Researcher: The target is a bacterial envelope stress response protein of the Asp23/Gls24 family: MSMDFIVSDQAIIQIIGDTLKEFEEIEGLGSDFAKEFIDIFDREEVKRGIKIKRENGKIFIDLLLRVYYLSEISKIAKTIRERVEENLEKLTNCKLEEINIYVIDVKDKSET

The starting minibinder is: QELKEVRLYFNPAFLPNLKSGIYEIEGYLIEVIPYSAKPSKYTEEEIEKKKKLFREIVEKNFPDALQ

The two are predicted to dock like this:
């Protein structure tokens, strides 16, 4: 029987952020314009681009992504869930229940 | 075997004709949803440019999502 250990929200957020760095299609996370999301996310969440909620050993994730033009967003969405779920299970033994991806901006390649 | 889900949210200011729906893509269920429109940081010209970019990415990935 493996020993359970307590995982902080910040560790989970770090794992998610590091996982998303694997995706060249993601220009960045979050936004400096929190007013767009005032009834959905707080200012820190909008700037960071990652919100988590933990409930009964389950994790719910909201991501605010800026993606490049012509990205295969349907495949990216699938792969993001796969990689995040895999890393959370491996590193924290937490179960991903729900992932919500807000595509908040689309960037032309010349804007990088 | 149960299919895993992902929800994709888009700003209706950039995609006014977006029809919410569920798409099965590569063994996953992807739900496409407009989120509530709020004030934009962009000028009217920038919004029209963004509309074009968003329309093209959505048409490529979810051909039945736009009216």
């Amino acid at each position: 029987m493996s020993m359970d250990f307590i995982v902080s929200d910040q560790a989970i957020i770090q794992i998610i952020g590091d996982t998303l760095k694997e995706f060249e299609e993601i220009e960045g996370l979050g936004s400096d314009f929190a007013k767009e999301f005032i009834d959905i996310f707080d200012r820190e969440e909008v700037k960071r681009g990652i919100k988590i909620k933990r409930e009964n050993g389950k994790i719910f994730i909201d991501l605010l992504l800026r993606v490049y033009y012509l990205s295969e967003i349907s495949k990216i969405a699938k792969t993001i869930r796969e990689r995040v779920e895999e890393n959370l299970e491996k590193l924290t033994n937490c179960k991903l229940e729900e992932i919500n991806i807000y595509v908040i901006d689309v960037k032309d390649k010349s804007e990088t | 075997q149960e299919l895993k889900e992902v929800r994709l949210y888009f700003n209706p200011a950039f995609l006014p004709n977006l029809k919410s729906g569920i798409y099965e893509i590569e063994g996953y269920l992807i739900e496409v949803i407009p989120y509530s429109a709020k004030p934009s940081k962009y000028t009217e010209e920038e919004i029209e440019k963004k509309k074009k970019l968003f329309r093209e990415i959505v048409e490529k990935n979810f051909p039945d999502a736009l009216q």

Modeller: Every structure and effect here is computed, from comparisons of predicted interfaces, rather than measured.

Researcher: The first candidate changes binder glutamate 5 to arginine. Glu5 hydrogen-bonds through its backbone to target Arg81. Is that likely to harm binding?

Modeller: No, it is predicted to help, and Arg5 enters the running best. The backbone bond stays and no new contact appears, so the contacts don't explain the gain.

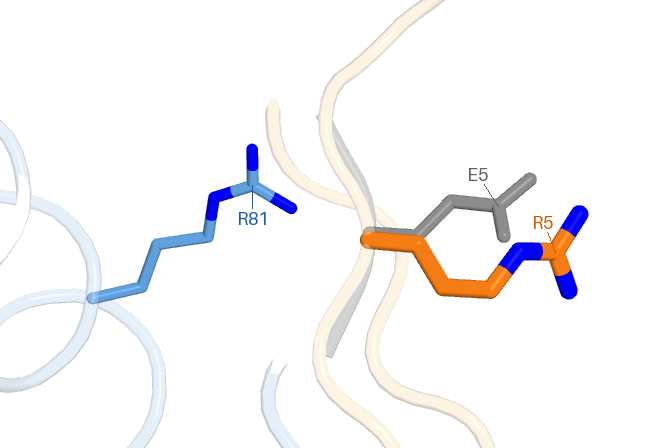
Glutamate 5 to arginine beside target Arg81, with the old side chain gray, the new one orange and target residues blue. These views use one predicted model apiece and draw its polar contacts as dashes; a bond that most other predictions lack is treated as absent in the text.

Researcher: Next, arginine 7 to tryptophan and tyrosine 9 to valine. Both pair through their backbones with a target strand. Arg7 also forms a salt bridge with target Glu98, while Tyr9 lies against target Asn100 and Tyr102. Tighter or looser?

Modeller: Much looser, the prediction says. The strand pairing survives, but Trp7 cannot form the salt bridge and the smaller Val9 no longer reaches Asn100. Either loss could matter.

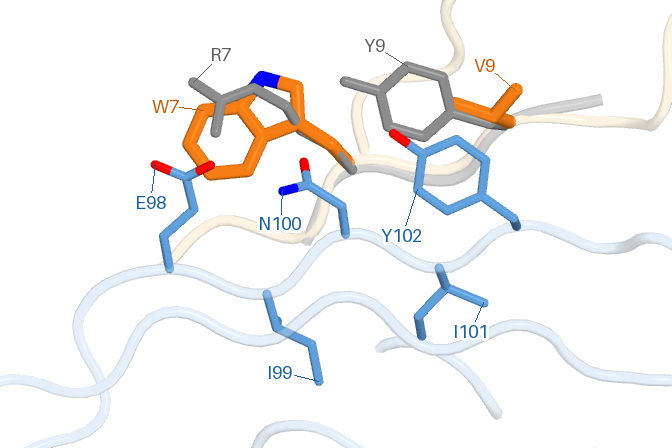
Arginine 7 to tryptophan and tyrosine 9 to valine, with target Glu98 through Tyr102.

Researcher: Take arginine 7 to serine, with isoleucine 57 to lysine. Ile57, on the binder's helix, touches target Ser71 and Ile73. Does this bind more tightly than the running best?

Modeller: No, far less tightly in the model. Ser7 gives up the bridge to target Glu98, Lys57 finds no stable partner, and the binder shifts position. Lost charge pairing and lost hydrophobic contact are both plausible causes.

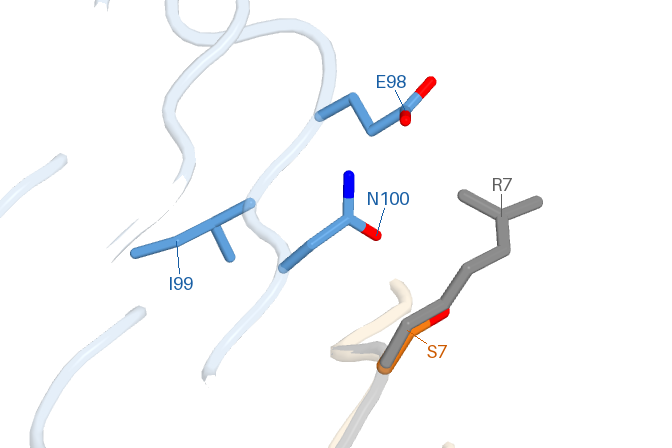
Arginine 7 to serine, with target Glu98, Ile99 and Asn100.

Researcher: Binder Phe10 rests on target Val103, and binder Tyr28 on target Lys78 and Arg81. With phenylalanine 10 to isoleucine and tyrosine 28 to glutamate, would binding suffer?

Modeller: Yes, predicted binding suffers badly. Ile10 only grazes Val103. Glu28 gains a salt bridge with Arg81, but binder Val6 loses some packing. A new charge pair apparently cannot make up for removing both rings.

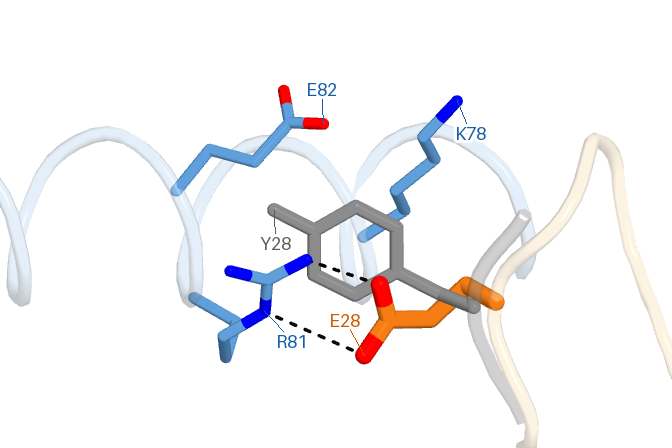
Tyrosine 28 to glutamate, with target Lys78, Arg81 and Glu82.

Researcher: Consider lysine 4 to asparagine with isoleucine 57 to valine. Lys4 touches target Arg81 and pairs with target Glu85, and Ile57 meets target Ser71 and Ile73. Worth pursuing?

Modeller: No, it is expected to bind worse. Val57 still finds packing, on target Tyr69, Ile73 and Val106. Neutral Asn4 loses the Glu85 salt bridge, which I suspect is the cost, though the changes aren't separated.

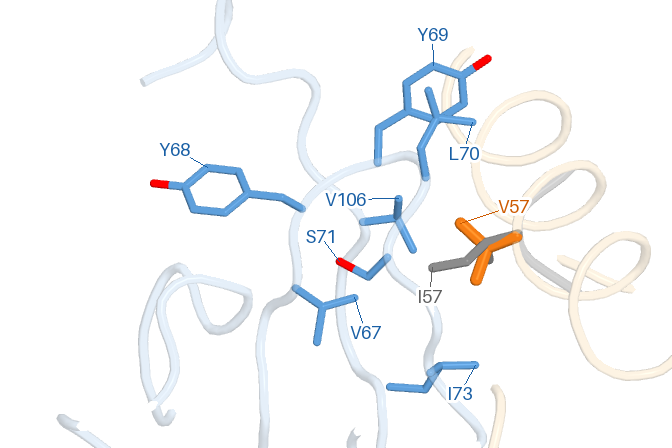
Isoleucine 57 to valine, with target Tyr69, Ser71, Ile73 and Val106.

Researcher: Where does isoleucine 57 to leucine, on its own, land relative to the running best?

Modeller: On par, as modelled. Leu57 keeps target Ser71 and Ile73 and adds Tyr69 and Val106, but hydrogen bonds from binder Tyr42, Lys50 and Glu56 disappear. The gains and losses may cancel.

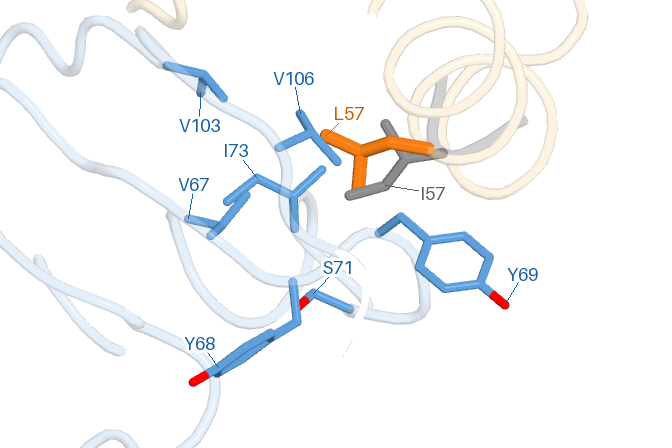
Isoleucine 57 to leucine, with target Tyr69, Ser71, Ile73 and Val106.

Researcher: Binder Ile25 leans on target Ser74. Is isoleucine 25 to glutamate likely to be harmful?

Modeller: No, it is predicted to be neutral. Glu25 hydrogen-bonds to Ser74 and touches target Lys75 and Lys78, while neighbouring binder Glu26 loses contacts with those lysines. The glutamates may simply be trading partners.

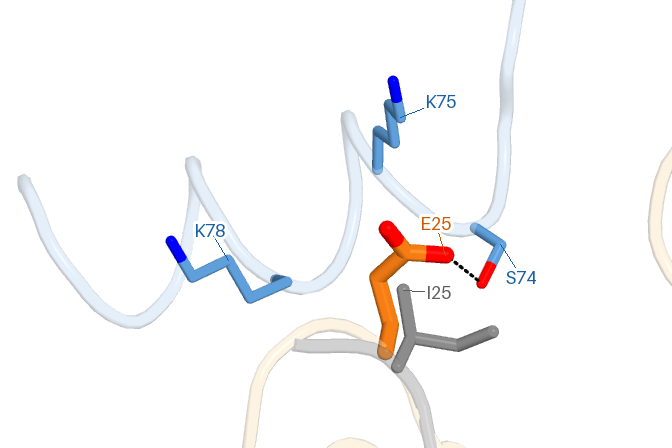
Isoleucine 25 to glutamate, with target Ser74, Lys75 and Lys78.

Researcher: Now glutamate 56 to aspartate together with isoleucine 57 to leucine. Glu56 touches and hydrogen-bonds to target Tyr69. Tighter or looser?

Modeller: Tighter, by prediction, and both changes join the running best. Asp56 holds the Tyr69 bond, Leu57 sits against target Leu70, Ser71 and Ile73, and binder Lys60 now packs against Leu70 too. Leucine alone was neutral, so the shorter acid, or the combination, may seat the helix better on this loop.

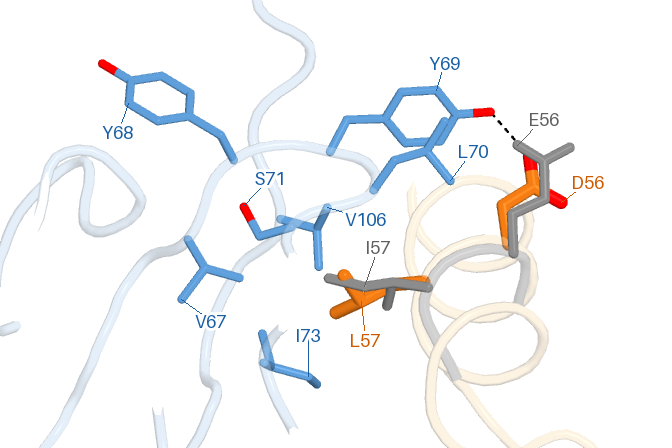
Glutamate 56 to aspartate and isoleucine 57 to leucine, with target Tyr69, Leu70, Ser71 and Ile73.

Researcher: Try arginine 7 to methionine and leucine 57 to glutamate, at the target Glu98 bridge and that same loop. Is binding tighter than in the running best?

Modeller: No, computed binding is far weaker. Met7 touches Glu98 without pairing charges. Glu57 hydrogen-bonds along the target's backbone from Leu70 to Ile73, but binder Lys60 lets go of Leu70. Burying an acid there could be costly, as could losing the bridge.

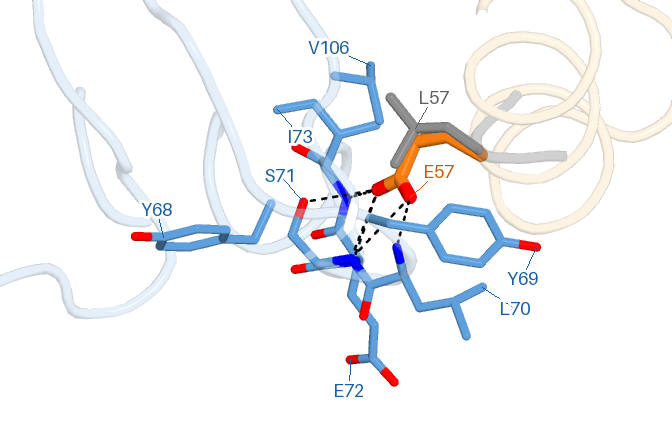
Leucine 57 to glutamate, with target Leu70, Ser71, Glu72 and Ile73.

Researcher: Binder loop residues Pro12 and Tyr42 have no lasting target contact in the running best. Would proline 12 to lysine and tyrosine 42 to phenylalanine hurt binding?

Modeller: No, modelled binding actually improves, and both are carried forward. Phe42 settles against target Asp105, while Lys12 has no regular partner. Binder Leu8 gains target Ile73 and Val103, though it leaves Ala77. The strand may fit more snugly, but neither change can be credited alone.

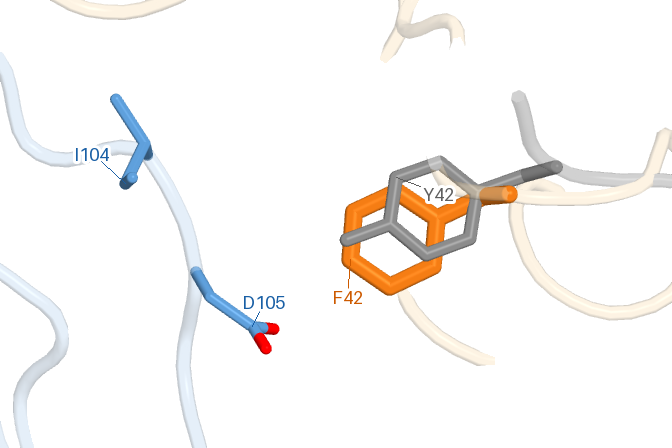
Tyrosine 42 to phenylalanine, with target Ile104 and Asp105.

Researcher: Binder Tyr9 now covers target Asn100, Ile101 and Tyr102. Is tyrosine 9 to leucine worth pursuing?

Modeller: Not for binding, which is predicted to be unchanged. Leu9 keeps the backbone pairing and still reaches Asn100 and Tyr102, so a ring seems unnecessary here.

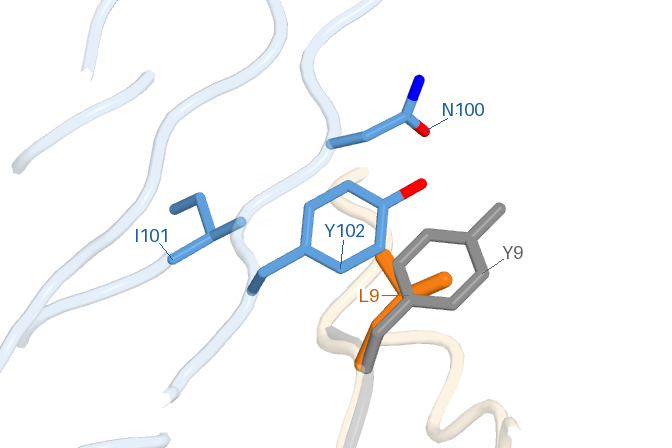
Tyrosine 9 to leucine, with target Asn100, Ile101 and Tyr102.

Researcher: Binder Glu26 forms a salt bridge with target Lys78, and Leu57 packs against target Leu70, Ser71 and Ile73. Where do glutamate 26 to tryptophan and leucine 57 to valine land?

Modeller: Level with the running best in the predictions. Trp26 spreads over target Ser74, Lys75 and Lys78 and hydrogen-bonds to the serine, perhaps compensating for the bridge. Val57 meets target Tyr69, Ile73 and Val106. Its tolerance here adds to my suspicion about the earlier loss of binder Lys4.

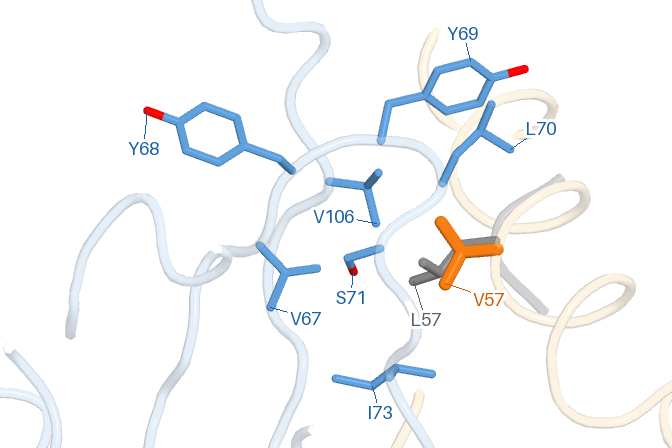
Leucine 57 to valine, with target Tyr69, Leu70, Ile73 and Val106.

Researcher: Next are leucine 8 to glutamine and asparagine 61 to lysine. Leu8 nestles among target Ile73, Ile101 and Val103. Asn61 hydrogen-bonds to the backbone of target Ser71, Ile73 and Ser74. Likely harmful?

Modeller: Yes, predicted to be very harmful. The model cannot place this binder reliably, so I can't describe new contacts. Glutamine is polar for such an oily site, and lysine is unlikely to reproduce a compact amide's bonds. Either could be responsible.

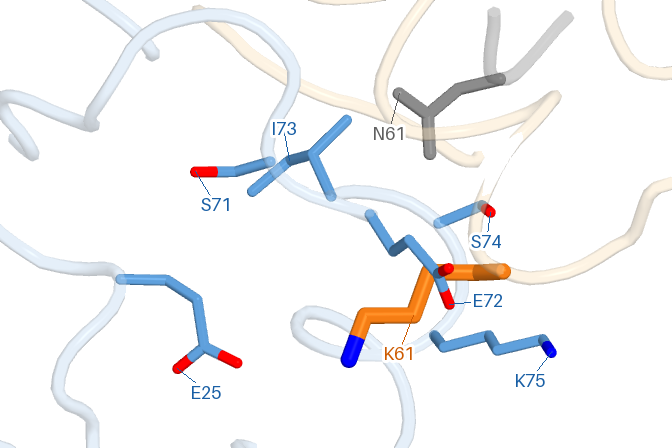
Asparagine 61 to lysine, laid onto the earlier design's pose, with target Ser71 through Lys75.

Researcher: Binder Leu53 touches target Tyr69 and Val106, and Asp56 bonds to that tyrosine. Tighter or looser after leucine 53 to alanine and aspartate 56 to glutamate?

Modeller: Neither, really, in the model. Ala53 and Glu56 keep the same partners. Bulk at 53 seems dispensable, and aspartate's advantage at 56, if any, may depend on its neighbours.

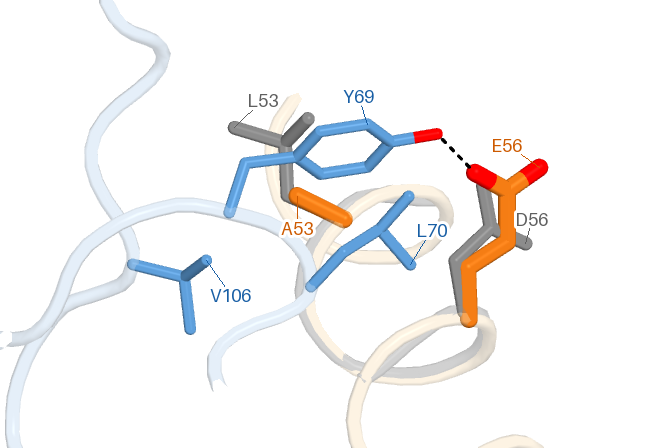
Leucine 53 to alanine and aspartate 56 to glutamate, with target Tyr69, Leu70 and Val106.

Researcher: Binder Tyr35 lies on target Phe37 and Tyr102. Binder Lys50 pairs with target Asp105 and bonds to the backbone of target Val106. Do tyrosine 35 to leucine and lysine 50 to tyrosine tighten binding?

Modeller: No, it is predicted to loosen. Leu35 keeps both partners and adds target Ile40. Tyr50 hydrogen-bonds to Asp105, but without the charge pairing or the Val106 bond. That may be the cost, although binder Ser40 also loses contact with target Lys35.

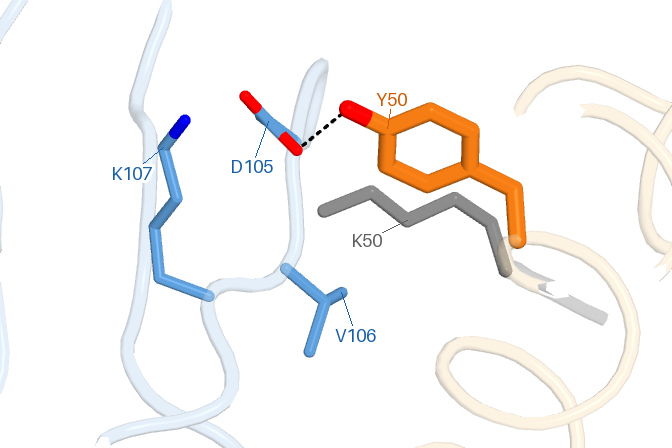
Lysine 50 to tyrosine, with target Asp105, Val106 and Lys107.

Researcher: Binder Ala37 touches target Glu36. Would binding suffer with alanine 37 to leucine?

Modeller: No, it is expected to hold steady. Leu37 also reaches target Phe37, while binder Ser40 stops packing on target Lys35. This loop seems to have room for bulk without rewarding it.

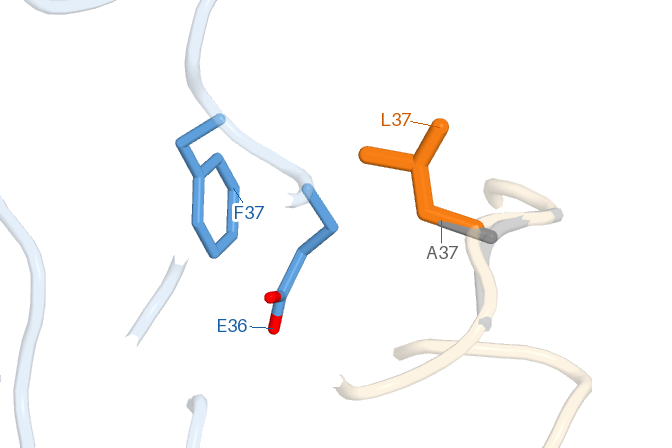
Alanine 37 to leucine, with target Glu36 and Phe37.

Researcher: Is tyrosine 35 to phenylalanine, over target Phe37 and Tyr102, worth pursuing?

Modeller: Not for binding, which computes about the same. Phe35 keeps both aromatic partners, suggesting the hydroxyl contributes little.

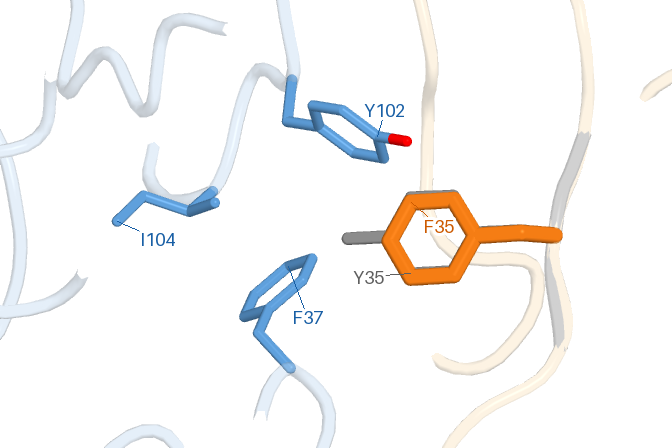
Tyrosine 35 to phenylalanine, with target Phe37, Tyr102 and Ile104.

Researcher: Binder Arg5 has its backbone bond to target Arg81, and binder Phe14 just brushes target Ile104. Where do arginine 5 to aspartate and phenylalanine 14 to methionine land?

Modeller: Below the running best, by prediction. Asp5 keeps the bond, Met14 has no steady partner, and binder Lys4 slips off Arg81. Glutamate at 5 also fared worse than arginine, so an acid may be unfavorable there, but the methionine could contribute.

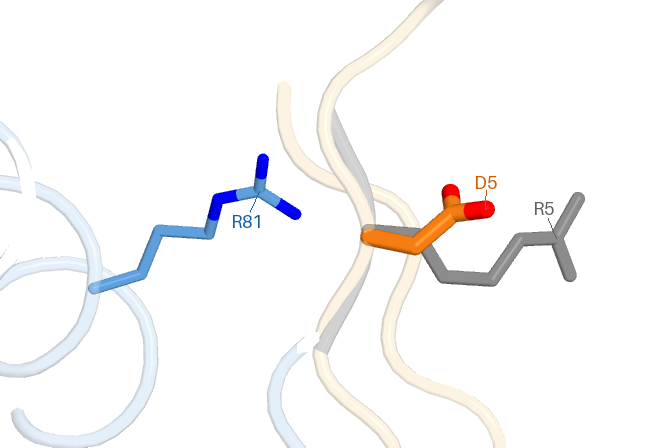
Arginine 5 to aspartate, beside target Arg81.

Researcher: Which design is best overall?

Modeller: The one carrying Arg5, Lys12, Phe42, Asp56 and Leu57. It is predicted to bind far better than the start, with a confidently modelled interface. Its sequence is: QELKRVRLYFNKAFLPNLKSGIYEIEGYLIEVIPYSAKPSKFTEEEIEKKKKLFRDLVEKNFPDALQ

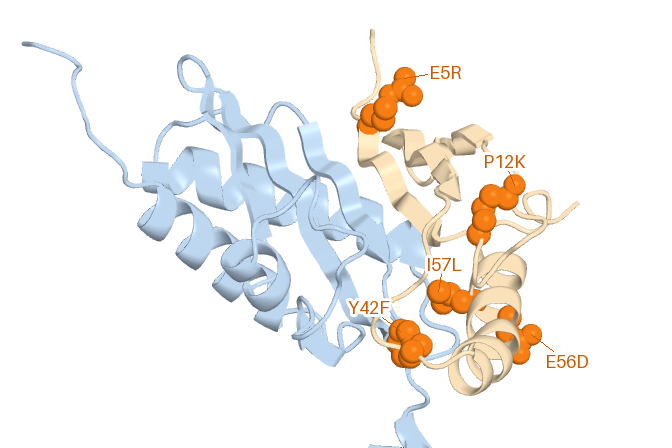
The final complex, with the target pale blue, the binder pale orange and side chains that differ from the start as orange spheres.

Researcher: What does this target want from a binder?

Modeller: The predictions favor a binder strand whose backbone, at positions 7 and 9, pairs with target Ile99, Ile101 and Val103, supported by hydrophobic Val6, Leu8 and Phe10. They favor binder Lys4, Arg7 and Lys50 facing target Glu85, Glu98 and Asp105, and arginine over an acid at 5.

On the binder's helix, they favor an aliphatic side chain at 57 near target Ile73, an acid at 56 bonding to target Tyr69, and Asn61 gripping the target's backbone. Binder Tyr28 and Phe42 add ring contacts. Binder positions 25, 26, 37 and 53 look tolerant, and leucine serves at 9, as does phenylalanine at 35.

The predictions argue against removing those salt-bridging basic residues, placing a charge at 57 or a polar group at 8, and replacing Asn61 or the rings at 10 and 28. These warnings all come from paired changes, so the blame on any single position remains an inference.